# Designing a nanobody against a BMC domain

The target is a BMC domain from Eubacteriales.

Target sequence: MLTIRIILAPDSGTVNLLSRRTGPDGKVRLQEKRPGAIGLFEARLPDLYYYADCAVKASNVAAIEISGNCPQHVSTIALLGDVEAVRHSLGVIRQLEAEGGKDEI

Starting nanobody, numbered sequentially along the chain: QVQLVESGGGLVQAGDSLRLSCAASGLLSGIRAMGWFRQAPGREREFVASILTKTGVTYGTDSVKGRFAISRDNAKNTMYLQMNSLKPEDTAVYYCAASRLFKLDPRNVYWGQGTQVTVSS

The predicted pose of the binder on its target:
Amino acid sequence: MLTIRIILAPDSGTVNLLSRRTGPDGKVRLQEKRPGAIGLFEARLPDLYYYADCAVKASNVAAIEISGNCPQHVSTIALLGDVEAVRHSLGVIRQLEAEGGKDEI
Amino acid sequence: QVQLVESGGGLVQAGDSLRLSCAASGLLSGIRAMGWFRQAPGREREFVASILTKTGVTYGTDSVKGRFAISRDNAKNTMYLQMNSLKPEDTAVYYCAASRLFKLDPRNVYWGQGTQVTVSS
């Protein structure tokens, strides 16, 4: 099950909330330059990292993992970048989901 | 294996509109992105806009933002570029491109033959 959200021109309070849920590298990325948009997607870990890799290869976005209390191997990635780049990356993820999410070996 | 045919180019006045079409045929399964590039005289081919083939999500370069709109008719395998408020600097050969990747890399796309757009002042 894939949940996707986009936050345009994120409020500083929202960025602070996300900063508390990511590691040192993620905190630095959020503080270096306020992103024009934050794209969030939630997936099971194999899909999470596959989608993140596809997203960053397709657009000029940075991916950071957002920590939570999730016992079922589901987690969230935040994609940081300009609005158009984040929208494009989320579109890639949606298209991969529509294709059945397959990258068969 | 993939053929792309552009149409709709021509000579227009500044401020006019044109709609370019790109008809795709051949082995289209696995095509993930389509889009438009343009090449003005003496310049390198530059990206204009792209569309993801299944979700319809679009992306466009800043120089055409708000003036050009890319769309696609999945049933006809045809992509369009609606060009409004044309300026002389939009004069170029416009190329349709298609890729099995999500990003249109000029080194790894199928190309059309191009259609000339000329905008006079």

All structures and binding outcomes here are predictions from modeled complexes, not measurements.

## Round 1

What happens with T55V in CDR2 and K103R in CDR3? The nanobody is predicted to bind better, and this variant becomes the parent sequence, the base for further substitutions.

Val55 keeps threonine's contacts with target Arg94 and Gln95, adding Gly91 and a backbone hydrogen bond to Gln95. Lys103 rested on target Ala58, while Arg103 only grazes Lys57 and Ala58. Binder Phe102 also gains a backbone hydrogen bond to target His88. Neither substitution can take sole credit.

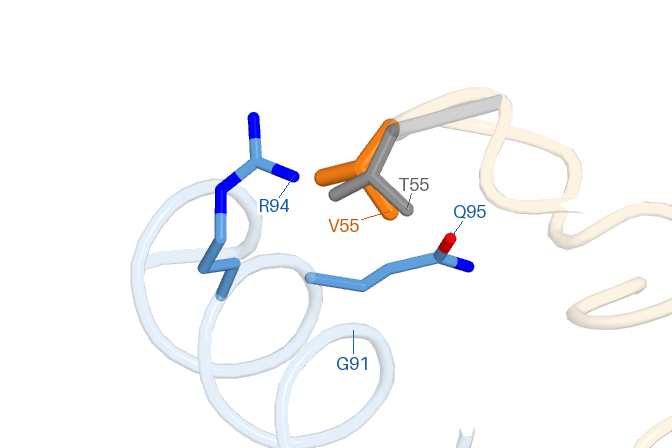
T55V beside target Gly91, Arg94 and Gln95, with the old side chain gray, the new one orange and target residues blue. In every panel, a dashed line is a polar contact in that particular model; the description keeps to bonds found in a majority of the models.

## Round 2

How does R32P in CDR1 fare? Predicted binding is far worse, and the parent sequence stays.

Arg32 makes a salt bridge with target Glu99 and a backbone hydrogen bond to Gln95. With proline, no reliable bound arrangement emerges. Proline lacks both the charge and a backbone NH, so it may undo both interactions.

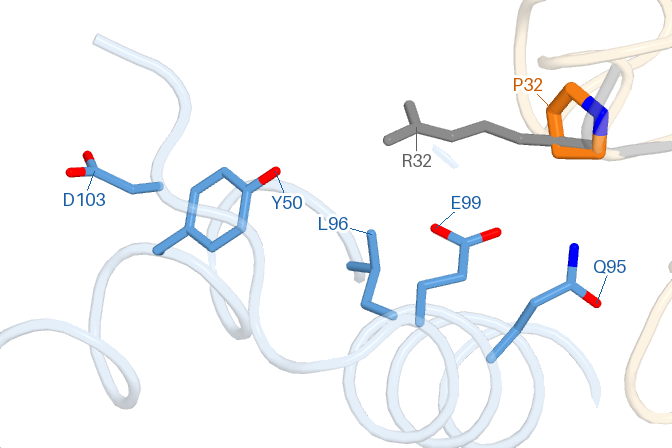
R32P near target Gln95, Leu96 and Glu99.

## Round 3

What about two leucines, A33L in CDR1 and K54L in CDR2? The pair is predicted to bind better and is carried forward.

Ala33 had no consistent contact, but the longer Leu33 reaches target His88. Leu54 gives up lysine's packing and hydrogen bond at target Ala98, keeps its Gln95 contacts and touches Glu99. Binder Leu52 also gains Gln95. This round alone cannot separate the two substitutions.

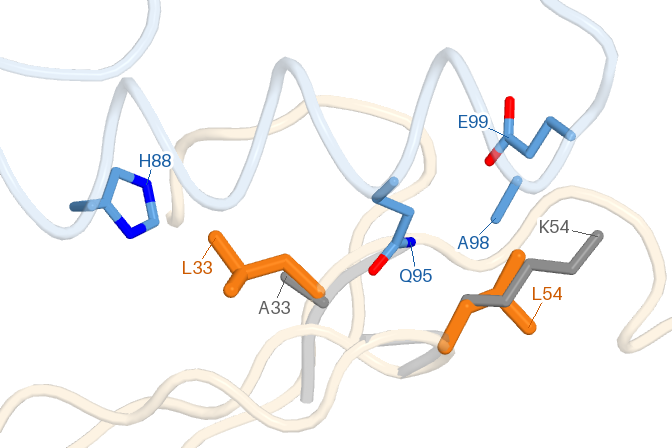
K54L and A33L with target His88, Gln95, Ala98 and Glu99.

## Round 4

What follows from two smaller side chains, L54V and F102L in CDR3? The variant is predicted to bind worse and is set aside.

Val54 no longer reaches target Glu99. Leu102 keeps Val92 and Leu96 but loses phenylalanine's packing on Gln95 and backbone bond to His88. Binder Tyr59 gains His88, while Leu33, Thr53 and Arg103 each lose an interaction. The fit seems looser overall.

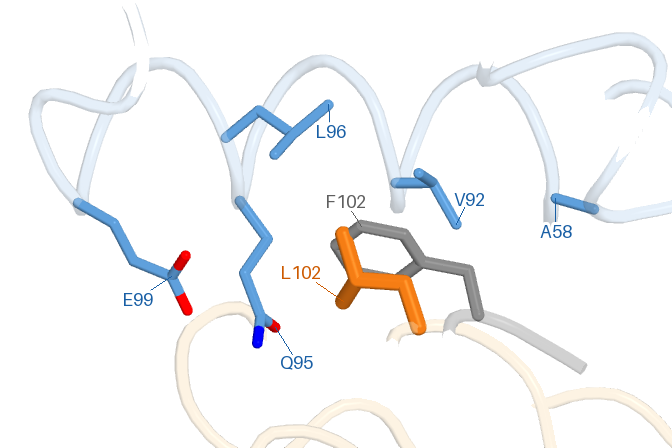
F102L among target Val92, Gln95 and Leu96.

## Round 5

What is the effect of Y59F in CDR2? Predicted binding is about the same, so tyrosine stays.

Either ring lies against target Glu84, suggesting that the hydroxyl contributes little.

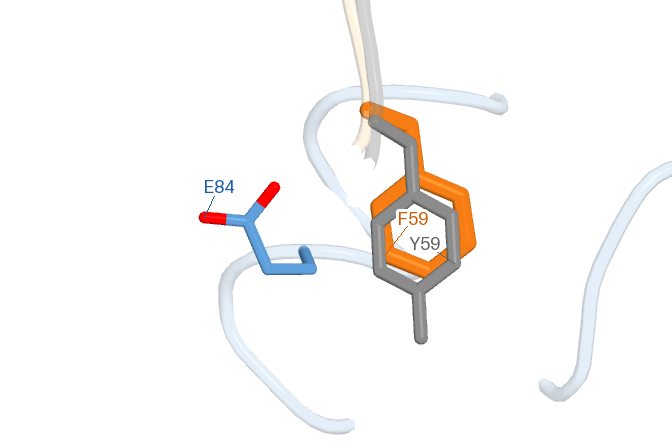
Y59F beside target Glu84.

## Round 6

And L54H? The nanobody is predicted to bind far worse, and leucine remains.

His54 preserves the backbone bond and packing at target Gln95, losing only Glu99. A rigid, polar ring may fit awkwardly here, but the contacts do not explain so large a drop.

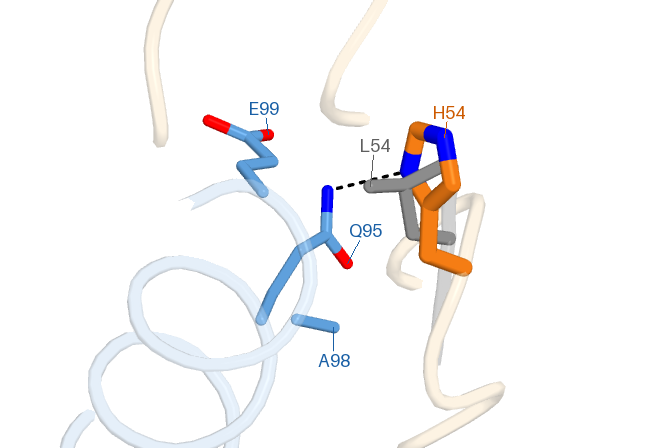
L54H near target Gln95, Ala98 and Glu99.

## Round 7

What if L54K restores the original lysine? The prediction hardly moves, and the parent sequence keeps Leu54.

Lysine holds on to target Gln95 and trades Glu99 for packing and a hydrogen bond at Ala98. Since this reversal makes little difference, the gain in round 3 probably comes from A33L.

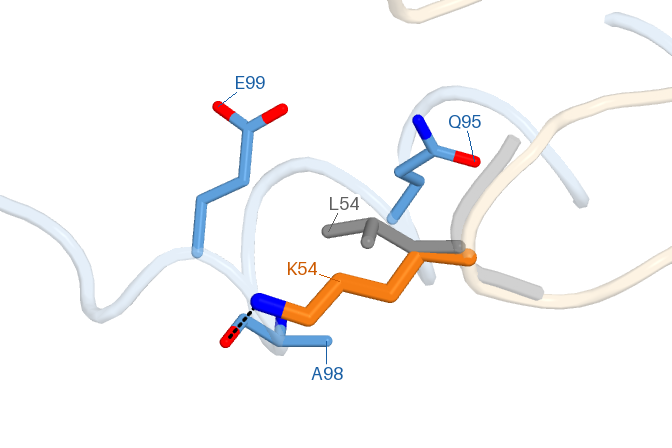
L54K near target Gln95, Ala98 and Glu99.

## Round 8

Where does R103N lead? It is predicted to bind worse and is dropped.

In the current parent sequence, Arg103 lies against target Lys57 and Ala58. Asparagine makes no lasting contact, probably because it is too short to reach.

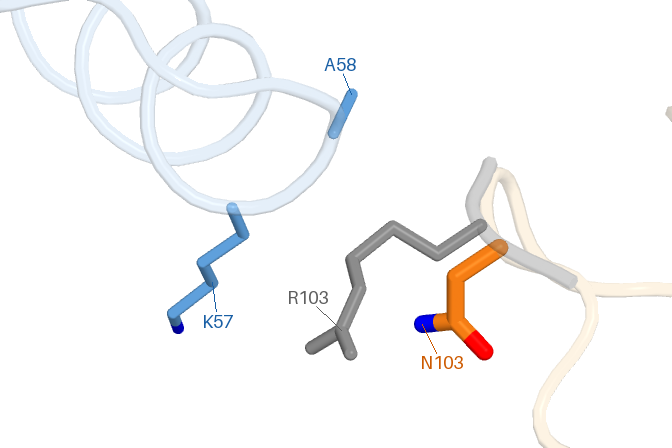
R103N with target Lys57 and Ala58.

## Round 9

How do Y59N and F102M do together? They leave predicted binding roughly unchanged and are not adopted.

Asn59 replaces ring packing on target Glu84 with a hydrogen bond to its backbone. Met102, long and nonpolar, reproduces phenylalanine's contacts with His88, Val92, Gln95 and Leu96. Elsewhere, binder Leu54 gains a contact while Thr53 and Val55 lose some, so opposing effects may cancel.

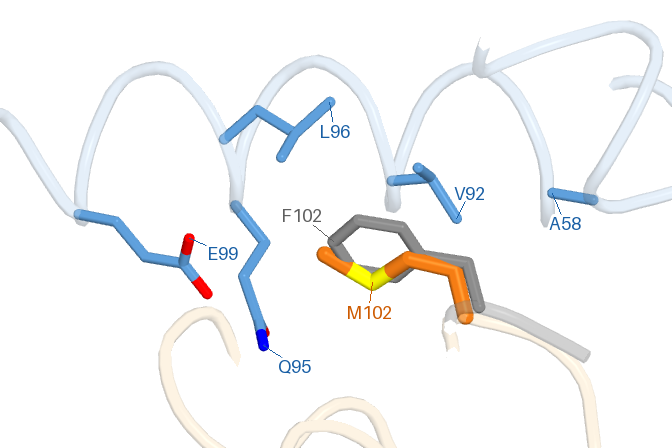
F102M among target Val92, Gln95 and Leu96.

## Round 10

What comes of V55S with F102V? This combination is predicted to bind far worse and is discarded.

The model finds no convincing complex. Val55 had covered target Gly91, Arg94 and Gln95, and Phe102 had covered Val92, Gln95 and Leu96. Shrinking both plausibly removes too much nonpolar surface.

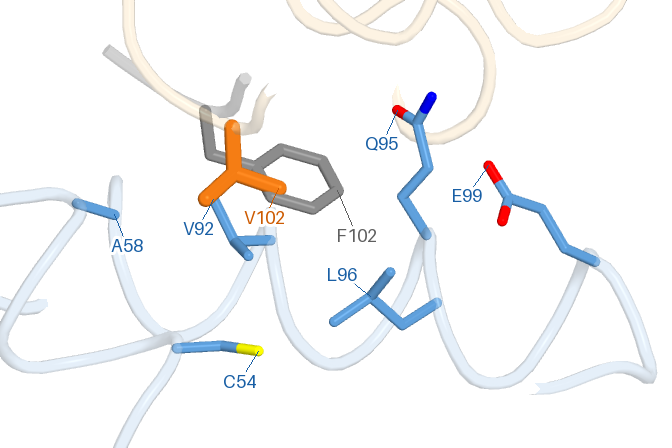
F102V near target Val92, Gln95 and Leu96.

## Round 11

What does V55S do alone? Predicted binding is worse, so valine stays.

Serine touches the same target residues and even adds a hydrogen bond to the Gly91 backbone, while binder Leu54 gains Ala98. Valine's methyl groups apparently matter more than that bond. The drop is smaller than in round 10, suggesting that F102V contributed there.

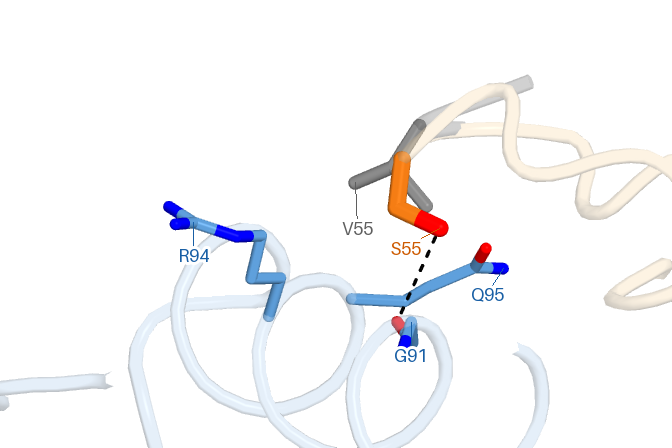
V55S beside target Gly91, Arg94 and Gln95.

## Round 12

How does a larger ring, Y59W, compare? It is predicted to bind better and joins the parent sequence.

Tyrosine touched only target Glu84, whereas tryptophan spreads across target Ser59, Glu84, Ala85 and His88. That broader coverage likely outweighs binder Arg103 losing its contact with Ala58.

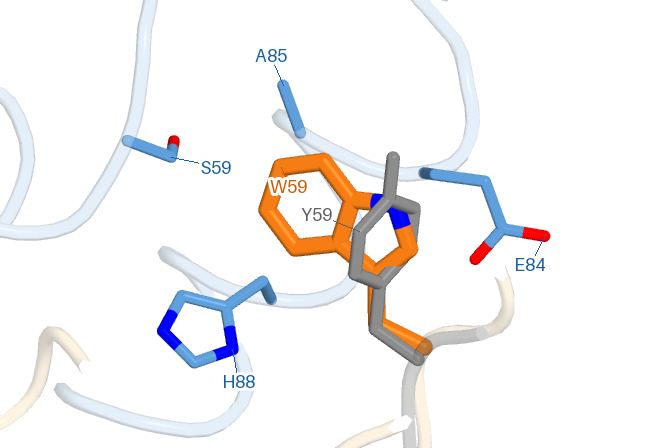
Y59W with target Ser59, Glu84, Ala85 and His88.

## Round 13

What happens with L54I and F102E? The pair is predicted to bind far worse and goes no further.

No dependable complex results. Isoleucine alters the shape that packed on target Gln95, and glutamate puts a charge where phenylalanine met nonpolar Val92 and Leu96. The charge is the likelier cause, though it is not tested alone.

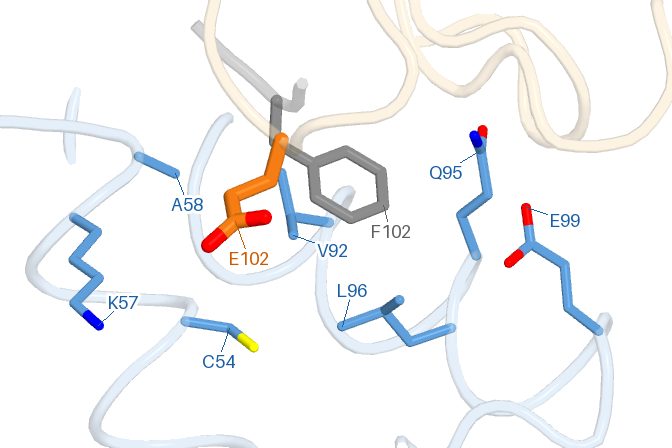
F102E near target Val92, Leu96 and Glu99.

## Round 14

What about the conservative substitutions R32K and F102Y? Together they are predicted to bind worse, and the parent sequence stands.

Lys32 retains arginine's interactions with target Gln95 and Glu99. Tyr102 retains phenylalanine's and adds a hydrogen bond to Glu99. Binder Thr53, however, loses its backbone bond to Gln95. That may matter, but the contacts give no clear explanation.

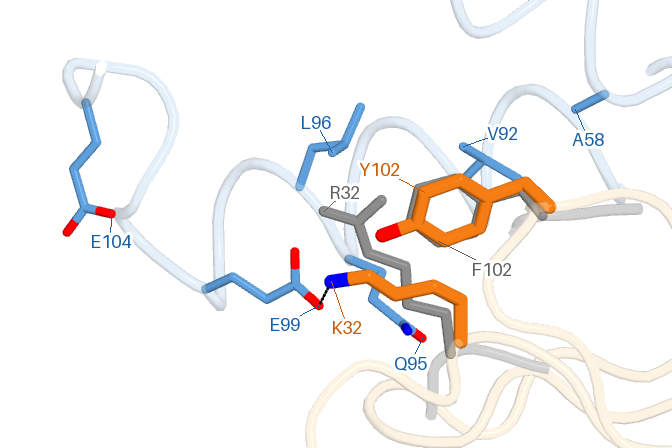
F102Y and R32K near target Val92, Gln95, Leu96 and Glu99.

## Round 15

How does L52E in CDR2 turn out? The prediction is for far worse binding, so leucine is kept.

Leu52 sits against target His88, Gly91, Val92 and Gln95, in the middle of the interface. Glutamate yields no credible binding mode, probably because burying a charge here is costly.

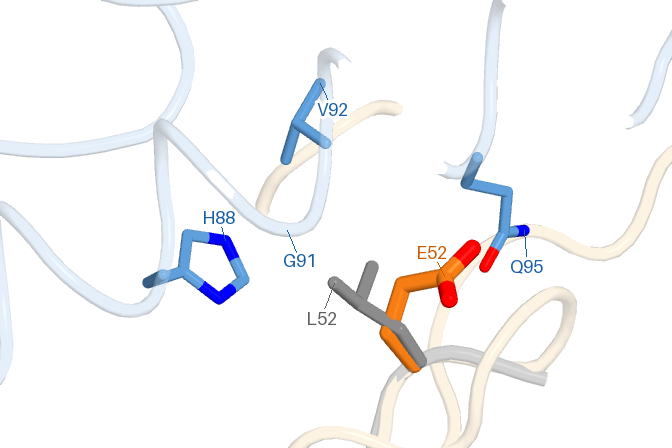
L52E laid onto the earlier design's pose, with target His88, Gly91, Val92 and Gln95.

## Round 16

What does the isomer swap L33I bring? Predicted binding stays about level, and Leu33 remains.

Isoleucine only brushes target His88, where leucine packed, and binder Leu52 loses Gln95. These small changes appear to be tolerated.

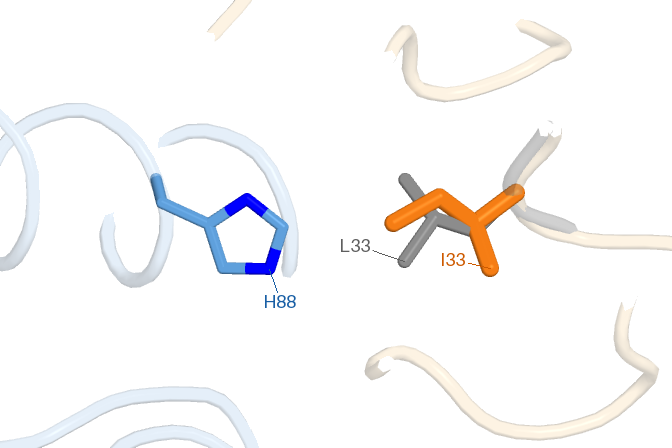
L33I beside target His88.

## Round 17

What if L54K is combined with F102V? The variant is predicted to bind far worse and is not kept.

Lys54 keeps target Gln95 and adds Ala98. Val102 keeps Val92 and shifts toward target Cys54 and Ala58, abandoning His88, Gln95 and Leu96. Binder Leu33 loses His88, and Thr53 loses a hydrogen bond to Gln95. Because L54K was neutral in round 7, the small Val102 is the probable cause.

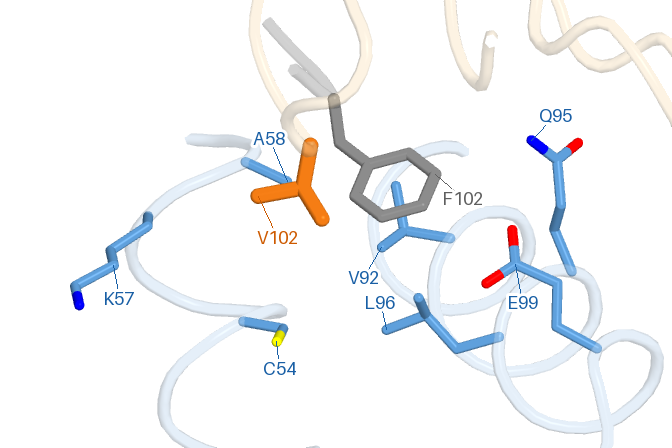
F102V among target Cys54, Ala58, Val92, Gln95 and Leu96.

## Round 18

How do L52H and V55R fare in CDR2? Predicted binding is far worse, and both are left behind.

The model cannot place this nanobody with confidence. Leu52 and Val55 both packed on target Gly91 and Gln95. Glycine lets nonpolar groups approach the helix closely, which may suit neither a polar ring nor a long charged chain.

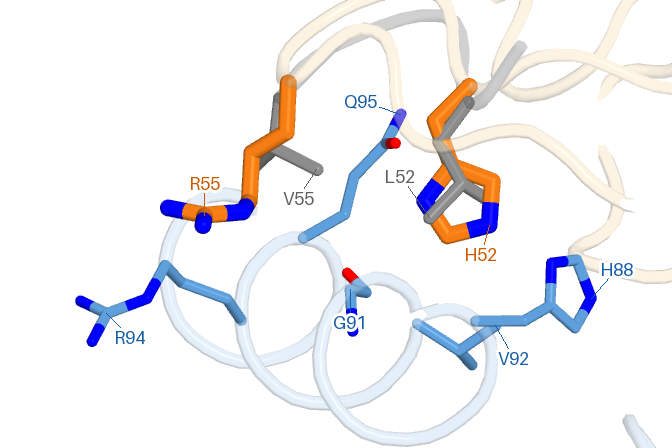
L52H and V55R with target His88, Gly91, Val92, Arg94 and Gln95.

## Round 19

What results from R32Y? It is predicted to bind worse, so arginine stays.

Tyrosine keeps the backbone bond to target Gln95 and packs on target Glu99 and Lys102, but cannot form the salt bridge. Binder Thr53 also loses its backbone bond to Gln95, as in round 14. Either loss could contribute.

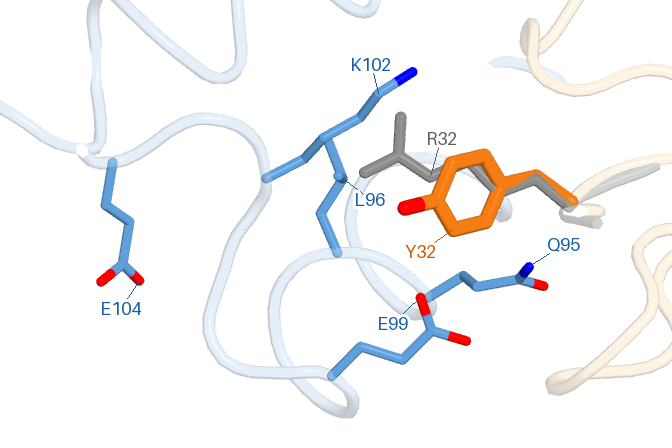
R32Y near target Gln95, Glu99 and Lys102.

## What this target wants from a binder

The best design comes from round 12. It carries A33L, K54L, T55V, Y59W and K103R, and is predicted to bind far better than the starting nanobody, with a confidently modeled interface.

Final sequence: QVQLVESGGGLVQAGDSLRLSCAASGLLSGIRLMGWFRQAPGREREFVASILTLVGVTWGTDSVKGRFAISRDNAKNTMYLQMNSLKPEDTAVYYCAASRLFRLDPRNVYWGQGTQVTVSS

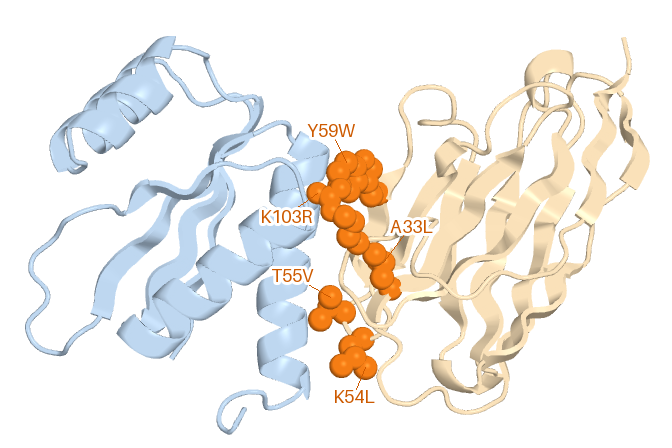
The final complex, with the target pale blue, the binder pale orange and side chains that differ from the start as orange spheres.

The predictions favor nonpolar coverage of the target helix running from Glu84 to Glu99. Binder Leu52 and Val55 lie over its Gly91, Leu33 meets His88, and the broad Trp59 ring spans Glu84, Ala85 and His88. Position 102 appears to need a large nonpolar side chain against target Val92 and Leu96: phenylalanine, or perhaps methionine.

Target Gln95 is the polar anchor, hydrogen bonding with the binder backbone at positions 32 and 53 to 55. At the edges, binder Arg32 pairs with Glu99, framework Lys65 pairs with Glu84, and the long Arg103 reaches the backbone of target Lys57. Position 54 accepts leucine or lysine.

The predictions argue against proline or tyrosine at binder position 32, glutamate at 52, histidine at 54, serine at 55, asparagine at 103 and, from paired substitutions, small or charged residues at 102. An extra hydrogen bond is no guarantee of better predicted binding, especially when it costs nonpolar bulk.